# Designing a nanobody against a bacterial nucleotidyltransferase family protein

The target was a bacterial nucleotidyltransferase family protein: MKLTREYVLEQLEQHAEELRAFGVTRIGLFGSVARGEASEDSDLDFVIELKEYTSDAFFDTAFFLEDLFGCKVDIGTIRSIRPELKDQILSEAVYAETI

The starting nanobody was: DVQLVESGGGLVQAGGSLRLSCAASGFTFSSSAMYWGRQAPGKGREWVSGIDPGDGSTAYASSVKGRFTISRDNAKNTLYLQMNNLKPEDTALYYCVKRDDSSWLPRPFGFNFGYWGQGTQVTVSS

This is the structural model for those sequences.
């Protein structure tokens, strides 16, 4: 089953309180799903910002997202993006509005 | 093919101890960050602990700090979780997790979940 950008963003917004409880201040979808190019095997790619960069904040968010979407999730912070890809990823990212 | 096989779960009374093992194959274990996750009844999966391959740095969820100890034996391709002073809240299916590599995230600041074992059940009675 292919996930759409609209469905993913809707789910993020429906669970905004849970994400905020983990310490997420922004979450952006990028990659093939954000571009409308997803296949059945596509990962979900998220870039996040955290109030505090703690292990709990990061891993609670990661585990929650994988459970929510039932597929492989590739998650990182803005600090973790390879420098040569940073501008491309951030220009591509589509952010949930209610976080 | 990556395989992760957990063992060592069981029924134990509160205050007791268990040691979980995860036999790993199909990848270079000594170069991989490894994690334990768990899923309690009626809840989503949560992280428990992780261990880096290089200096062996460890991290723990705040709910288990001081009670659980993660370790690895690279010669045996085995991940361990020593669980002491168990509480009923620790009742869960415990999973061994291997981090997948990512083309856009440099280590150690990124994470994706690559491979999960089938889990081993830990039940703590009060």

All structures and binding effects described here were predicted by computation, not measured. Residues are numbered sequentially along each chain, not by an antibody scheme.

The site combined a helical face, bearing target Phe58, Phe59 and Phe63 among acidic residues, with a neighbouring strand and loop from Lys72 to Arg82. The nanobody met the helix with Tyr35 and framework residues Arg45, Trp47, Ser62 and Trp116. Its long third binding loop, CDR3, reached across both regions. Each design below was made from, and compared with, the best so far, called the reference.

1. Asn112Arg, in the binder's CDR3, improved predicted binding. Asparagine had rested against target Asp74; arginine kept that contact and added a salt bridge to target Asp43. Reaching this acid with a long, positive side chain probably outweighed the like charge of nearby target Lys72 and a lost contact between binder Pro106 and target Ile81. This design became the reference.

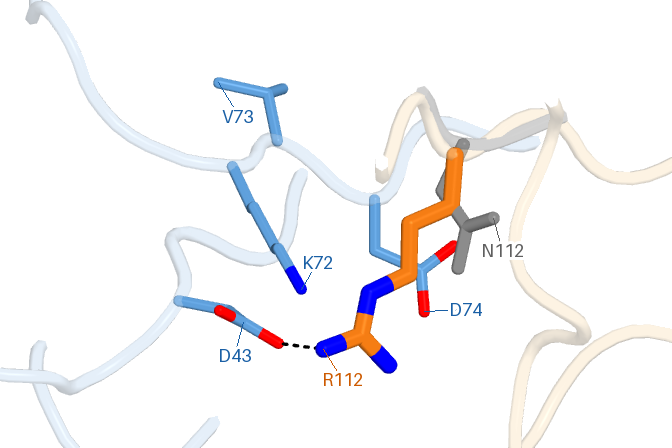
Asn112Arg, with the old side chain in gray, the new one in orange, and target Asp43, Lys72 and Asp74 in blue. Only one of the repeated predictions is pictured each time, with dashes for its possible hydrogen bonds; the text counts only contacts that most of the models share.

2. Arg112Tyr, at the same position, ranked lower. Tyrosine lay against target Lys72 but gave up both the Asp43 salt bridge and the Asp74 contact. A neutral ring avoids repulsion from lysine, yet that relief was apparently worth less than pairing with the acid. Arg112 stayed.

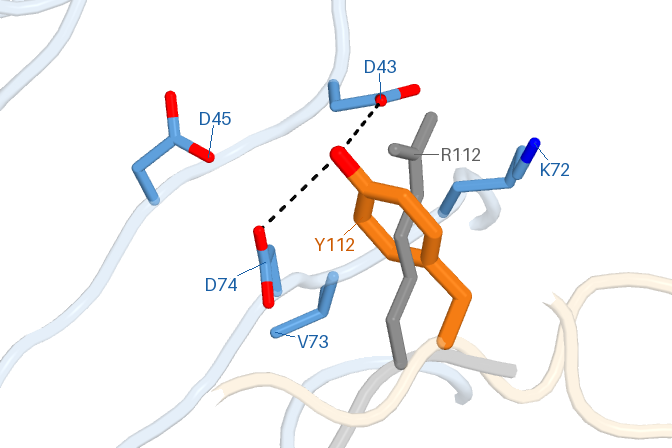
Arg112Tyr beside target Asp43, Asp45, Lys72 and Asp74.

3. Phe109Thr, in the middle of CDR3, left predicted binding essentially unchanged. Phenylalanine had made a backbone hydrogen bond to target Ser80, whereas threonine touched target Ile75 and hydrogen-bonded to its backbone. The nanobody shifted: its Arg99 gained a salt bridge to target Asp74 while approaching the like-charged Lys72, and its Trp47 and Ser62 lost their hydrogen bonds to target Asp56. Gains and losses seemingly cancelled, and the reference kept Phe109.

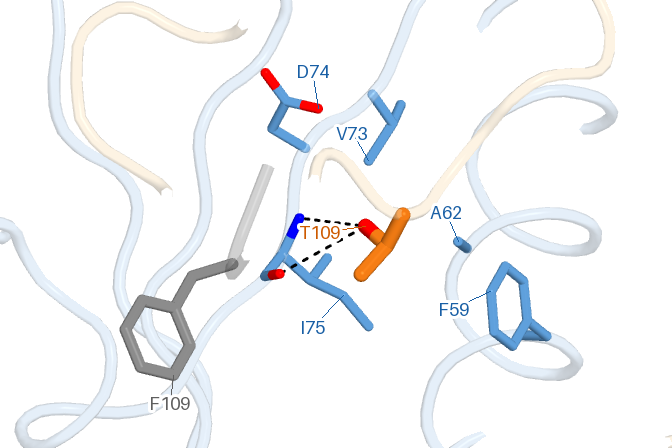
Phe109Thr near target Phe59, Asp74 and Ile75, with the old binder superimposed on the new pose.

4. Phe113Val, late in CDR3, was predicted to weaken binding. Phenylalanine had lain against Phe63 and Glu66 on the target helix, and the valine variant could not be placed reliably. A short, branched side chain may have been unable to cover that surface. The replacement was dropped.

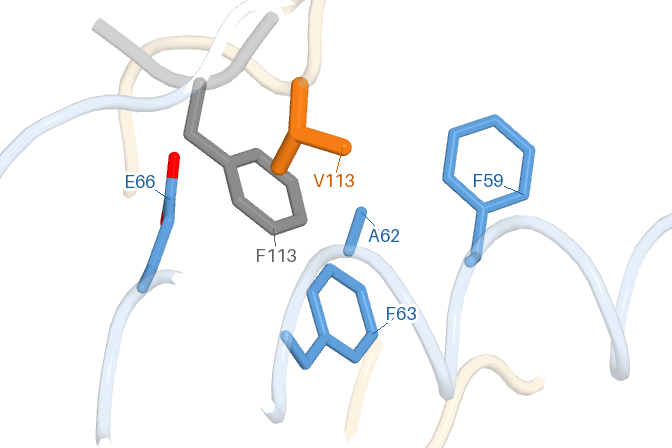
Phe113Val with target Phe59, Ala62, Phe63 and Glu66.

5. Leu105His, also in CDR3, made the nanobody more likely to bind, by the model. Leucine had touched target Gly76, while histidine lay against target Ser80. Elsewhere, binder Ser103 gained a backbone hydrogen bond to target Arg82, binder Phe109 met target Tyr53, and binder Phe113 paired its backbone with that of target Val73. The polar ring may have suited this edge of the site and helped the whole loop settle. His105 joined Arg112 in the reference.

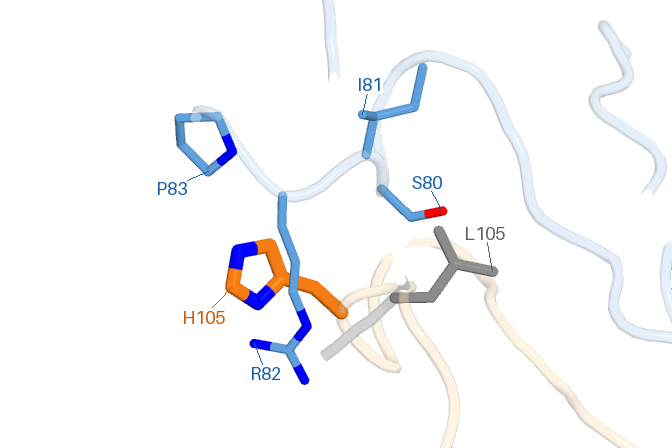
Leu105His near target Ser80, Ile81 and Arg82, with the old binder superimposed on the new pose.

6. Gly114Glu, near the end of CDR3, greatly reduced predicted binding. Glycine had only grazed target Lys72, and glutamate found no lasting partner despite its complementary charge. Binder Arg45 gained a salt bridge to target Glu66, and binder Phe113 reached target Phe59. However, the backbone bonds to target Arg82 and Val73 disappeared, as did binder His105's contact with target Ser80, suggesting a disturbed loop. Gly114 was retained.

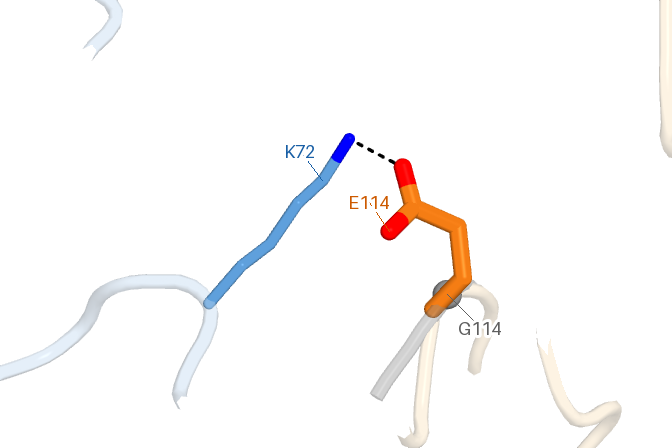
Gly114Glu beside target Lys72.

7. Gly114Ala also ranked far lower and was discarded. No dependable binding arrangement emerged, and glycine's faint contact with target Lys72 hardly explained so large an effect. Since even a methyl group was poorly tolerated, the loop probably needed the tight space or unusual backbone angles that glycine allows.

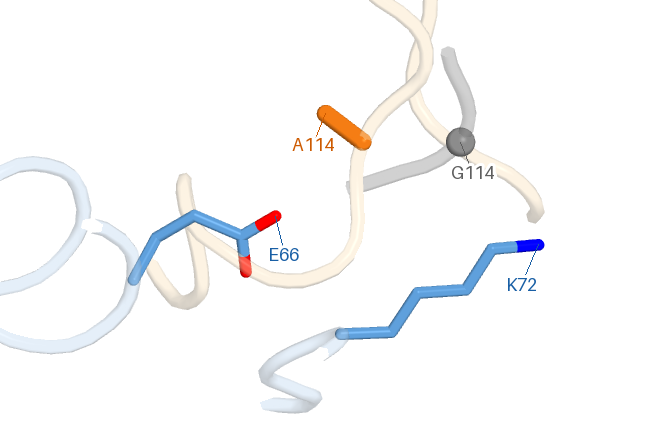
Gly114Ala overlaid on the reference pose, with target Glu66 and Lys72.

8. With Ser103Gly, early in CDR3, predicted binding was reduced. Serine's backbone hydrogen bond to target Arg82 gave way to a glancing contact with target Asp74, and binder Phe109 lost its backbone bonds to target Thr77 and Ser80. Glycine can make the same backbone bonds as serine, so the cause may have been a change in loop shape or flexibility. Ser103 remained.

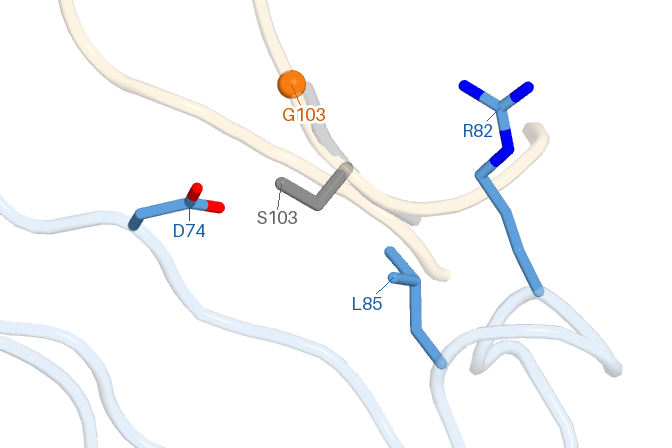
Ser103Gly with target Asp74, Arg82 and Leu85.

9. Ser103Asp was predicted to weaken binding sharply. Aspartate lost the bond to target Arg82 and made no stable contact of its own. The nanobody shifted, and its Phe109 lost contacts with target Tyr53, Thr77 and Ser80. Both replacements at 103 thus disturbed a residue well along the chain, suggesting that serine supported the loop's shape. The reference stood.

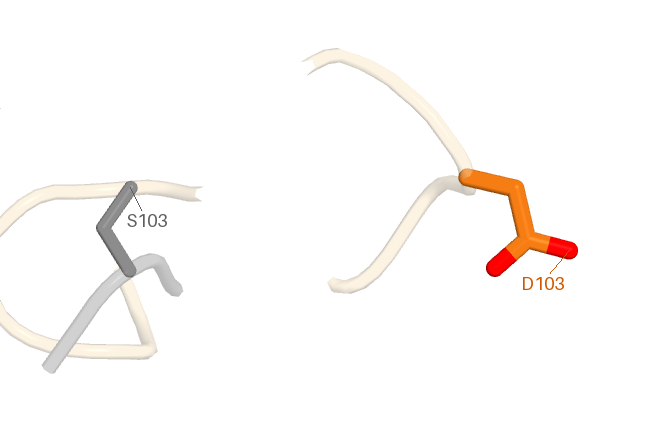
Ser103Asp, with the old binder superimposed on the new pose and no target residue close enough to draw.

10. Arg112His left the nanobody much less likely to bind, by the model. Arginine had bridged to target Asp43 and touched Asp74; the histidine variant had no trustworthy placement. Histidine is shorter and mostly neutral, so it probably could not preserve the bridge. That alone did not explain the size of the drop, since asparagine and tyrosine had also lacked it. Arg112 was kept.

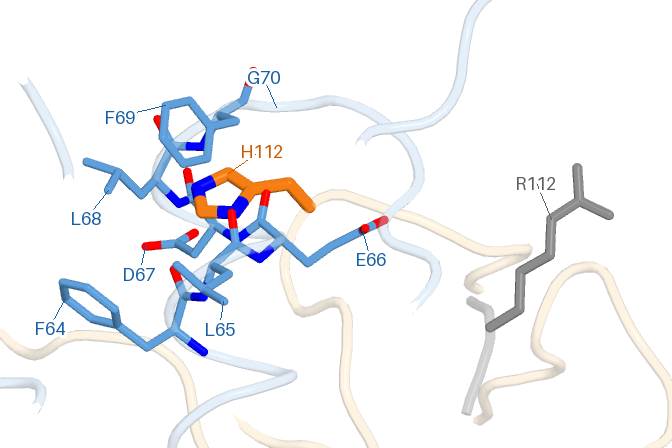
Arg112His overlaid on the reference pose, with target residues Phe64 through Gly70.

11. Phe109Met ranked far below the reference. By now, binder Phe109 lay against target Tyr53, Thr54, Phe58 and Thr77, with backbone bonds to Thr77 and Ser80. With methionine, the model settled on no reliable complex. A flexible chain may have been a poor substitute for a flat ring in this partly aromatic niche. Threonine had been tolerated earlier, but before these packing contacts were all in place. Phe109 stayed.

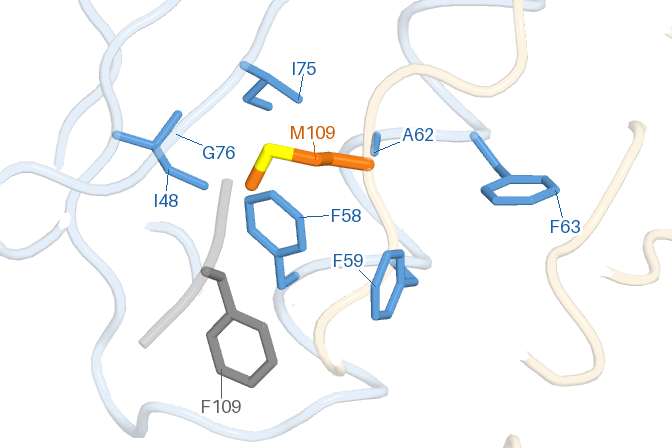
Phe109Met overlaid on the reference pose, with target Phe58, Phe59, Phe63 and Ile75.

12. Phe113Tyr strongly reduced predicted binding and was not kept. Phenylalanine had fitted against target Ala62, Phe63 and Glu66 while bonding to the Val73 backbone; the tyrosine variant's position was uncertain. The added hydroxyl may have lacked room or a polar partner. Together with valine's result, this suggested a closely fitted, nonpolar seat.

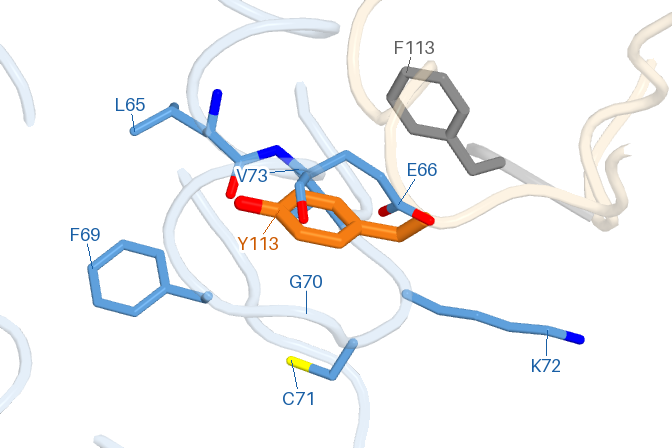
Phe113Tyr overlaid on the reference pose, with target Glu66, Lys72 and Val73.

13. Phe109Asn was predicted to weaken binding greatly. No credible arrangement was found, so its contacts could not be read. A small, polar amide presumably could not replace the ring's packing against target Tyr53 and Phe58, consistent with methionine's result in this same background. The reference again kept phenylalanine.

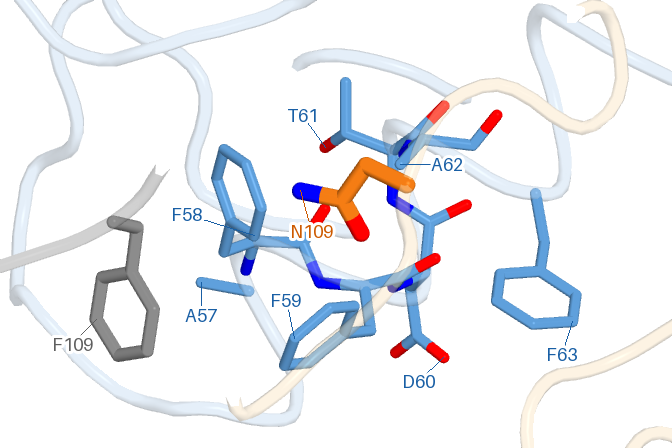
Phe109Asn overlaid on the reference pose, with target residues Ala57 through Phe63.

14. Phe111Leu, where CDR3 faced the helix, ranked higher. Leucine preserved phenylalanine's contacts with target Phe58 and Phe59 and its backbone pairing with target Ile75. The gains lay elsewhere: binder Trp47 hydrogen-bonded to target Asp60, and binder His105 and Pro106 touched target Asp74 and Arg82, respectively. A smaller hydrophobic side chain may have let the surrounding surfaces fit more closely. Leu111 entered the reference.

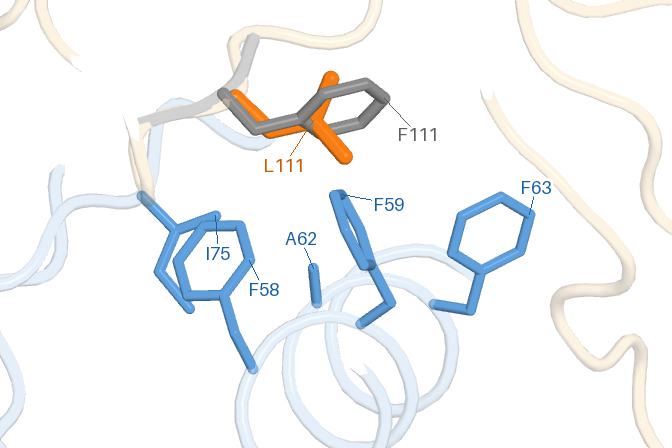
Phe111Leu among target Phe58, Phe59, Phe63 and Ile75.

15. Arg107Val, in mid-CDR3, made binding far less likely in the model. Arginine had leaned on target Ser80, and the valine variant could not be positioned with confidence. That modest contact did not account for the loss, although a branched, hydrophobic residue might have altered the loop's conformation. Arg107 was retained.

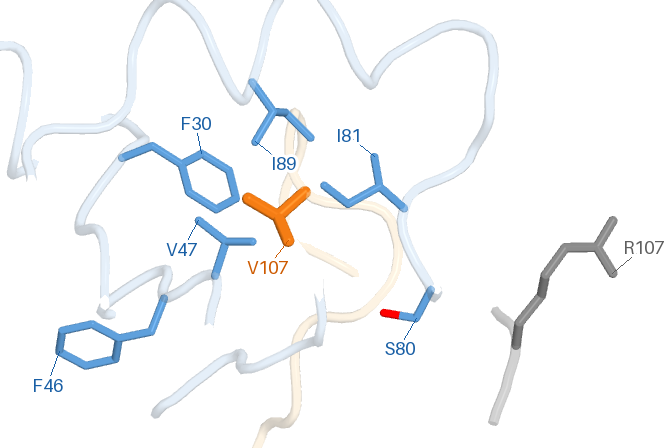
Arg107Val overlaid on the reference pose, with target Phe30, Phe46, Ser80 and Ile81.

16. Asp101Glu, near the start of CDR3, reduced predicted binding. Neither acid made a persistent target contact. Binder Pro106 gained a contact with target Ser80, but binder Trp47 lost its hold on target Asp60, and binder His105 its packing against target Asp74. The extra methylene apparently acted indirectly, by a route the contacts did not reveal. Asp101 stayed.

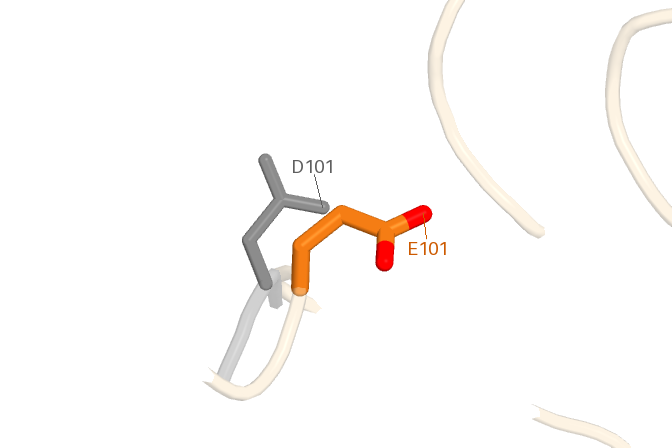
Asp101Glu, with no target residue close enough to draw.

The best design overall was design 14, carrying Asn112Arg + Leu105His + Phe111Leu. It ranked far higher than the starting nanobody, and its interface was predicted with moderate confidence.

Its sequence was: DVQLVESGGGLVQAGGSLRLSCAASGFTFSSSAMYWGRQAPGKGREWVSGIDPGDGSTAYASSVKGRFTISRDNAKNTLYLQMNNLKPEDTALYYCVKRDDSSWHPRPFGLRFGYWGQGTQVTVSS

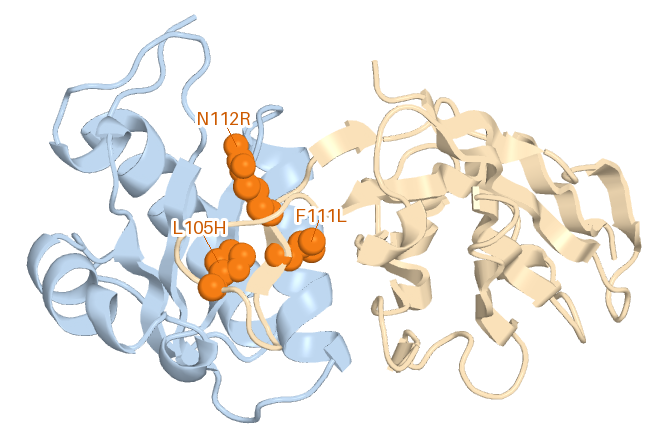
The final complex, with the target in pale blue, the binder in pale orange, and the side chains from Asn112Arg + Leu105His + Phe111Leu as orange spheres.

Against this target, the predictions favored hydrophobic cover for the helical face, supplied by binder Tyr35, Trp47, Phe109, Leu111, Phe113 and Trp116. Size preferences were local: leucine surpassed phenylalanine at 111, while phenylalanine was preferred at 113 and, once His105 was present, at 109. Binder Trp104, never varied, covered another hydrophobic patch around target Phe30, Phe46 and Ile89.

Around this core, the predictions favored a long, positive side chain at binder 112 to reach target Asp43, and histidine at 105, which in the final model hydrogen-bonded to target Asp74 and the Ile75 backbone. Binder Arg45 and Asp100 paired with the opposite charges of target Asp67 and Lys72. CDR3 also made backbone bonds to target Val73, Ile75, Thr77 and Arg82, so preserving its shape appeared important. The predictions argued against adding a side chain at binder Gly114, shrinking Phe113 or giving it a hydroxyl, and assuming that Asp101, Ser103 or Arg107 could be freely replaced because they made little or no contact with the target.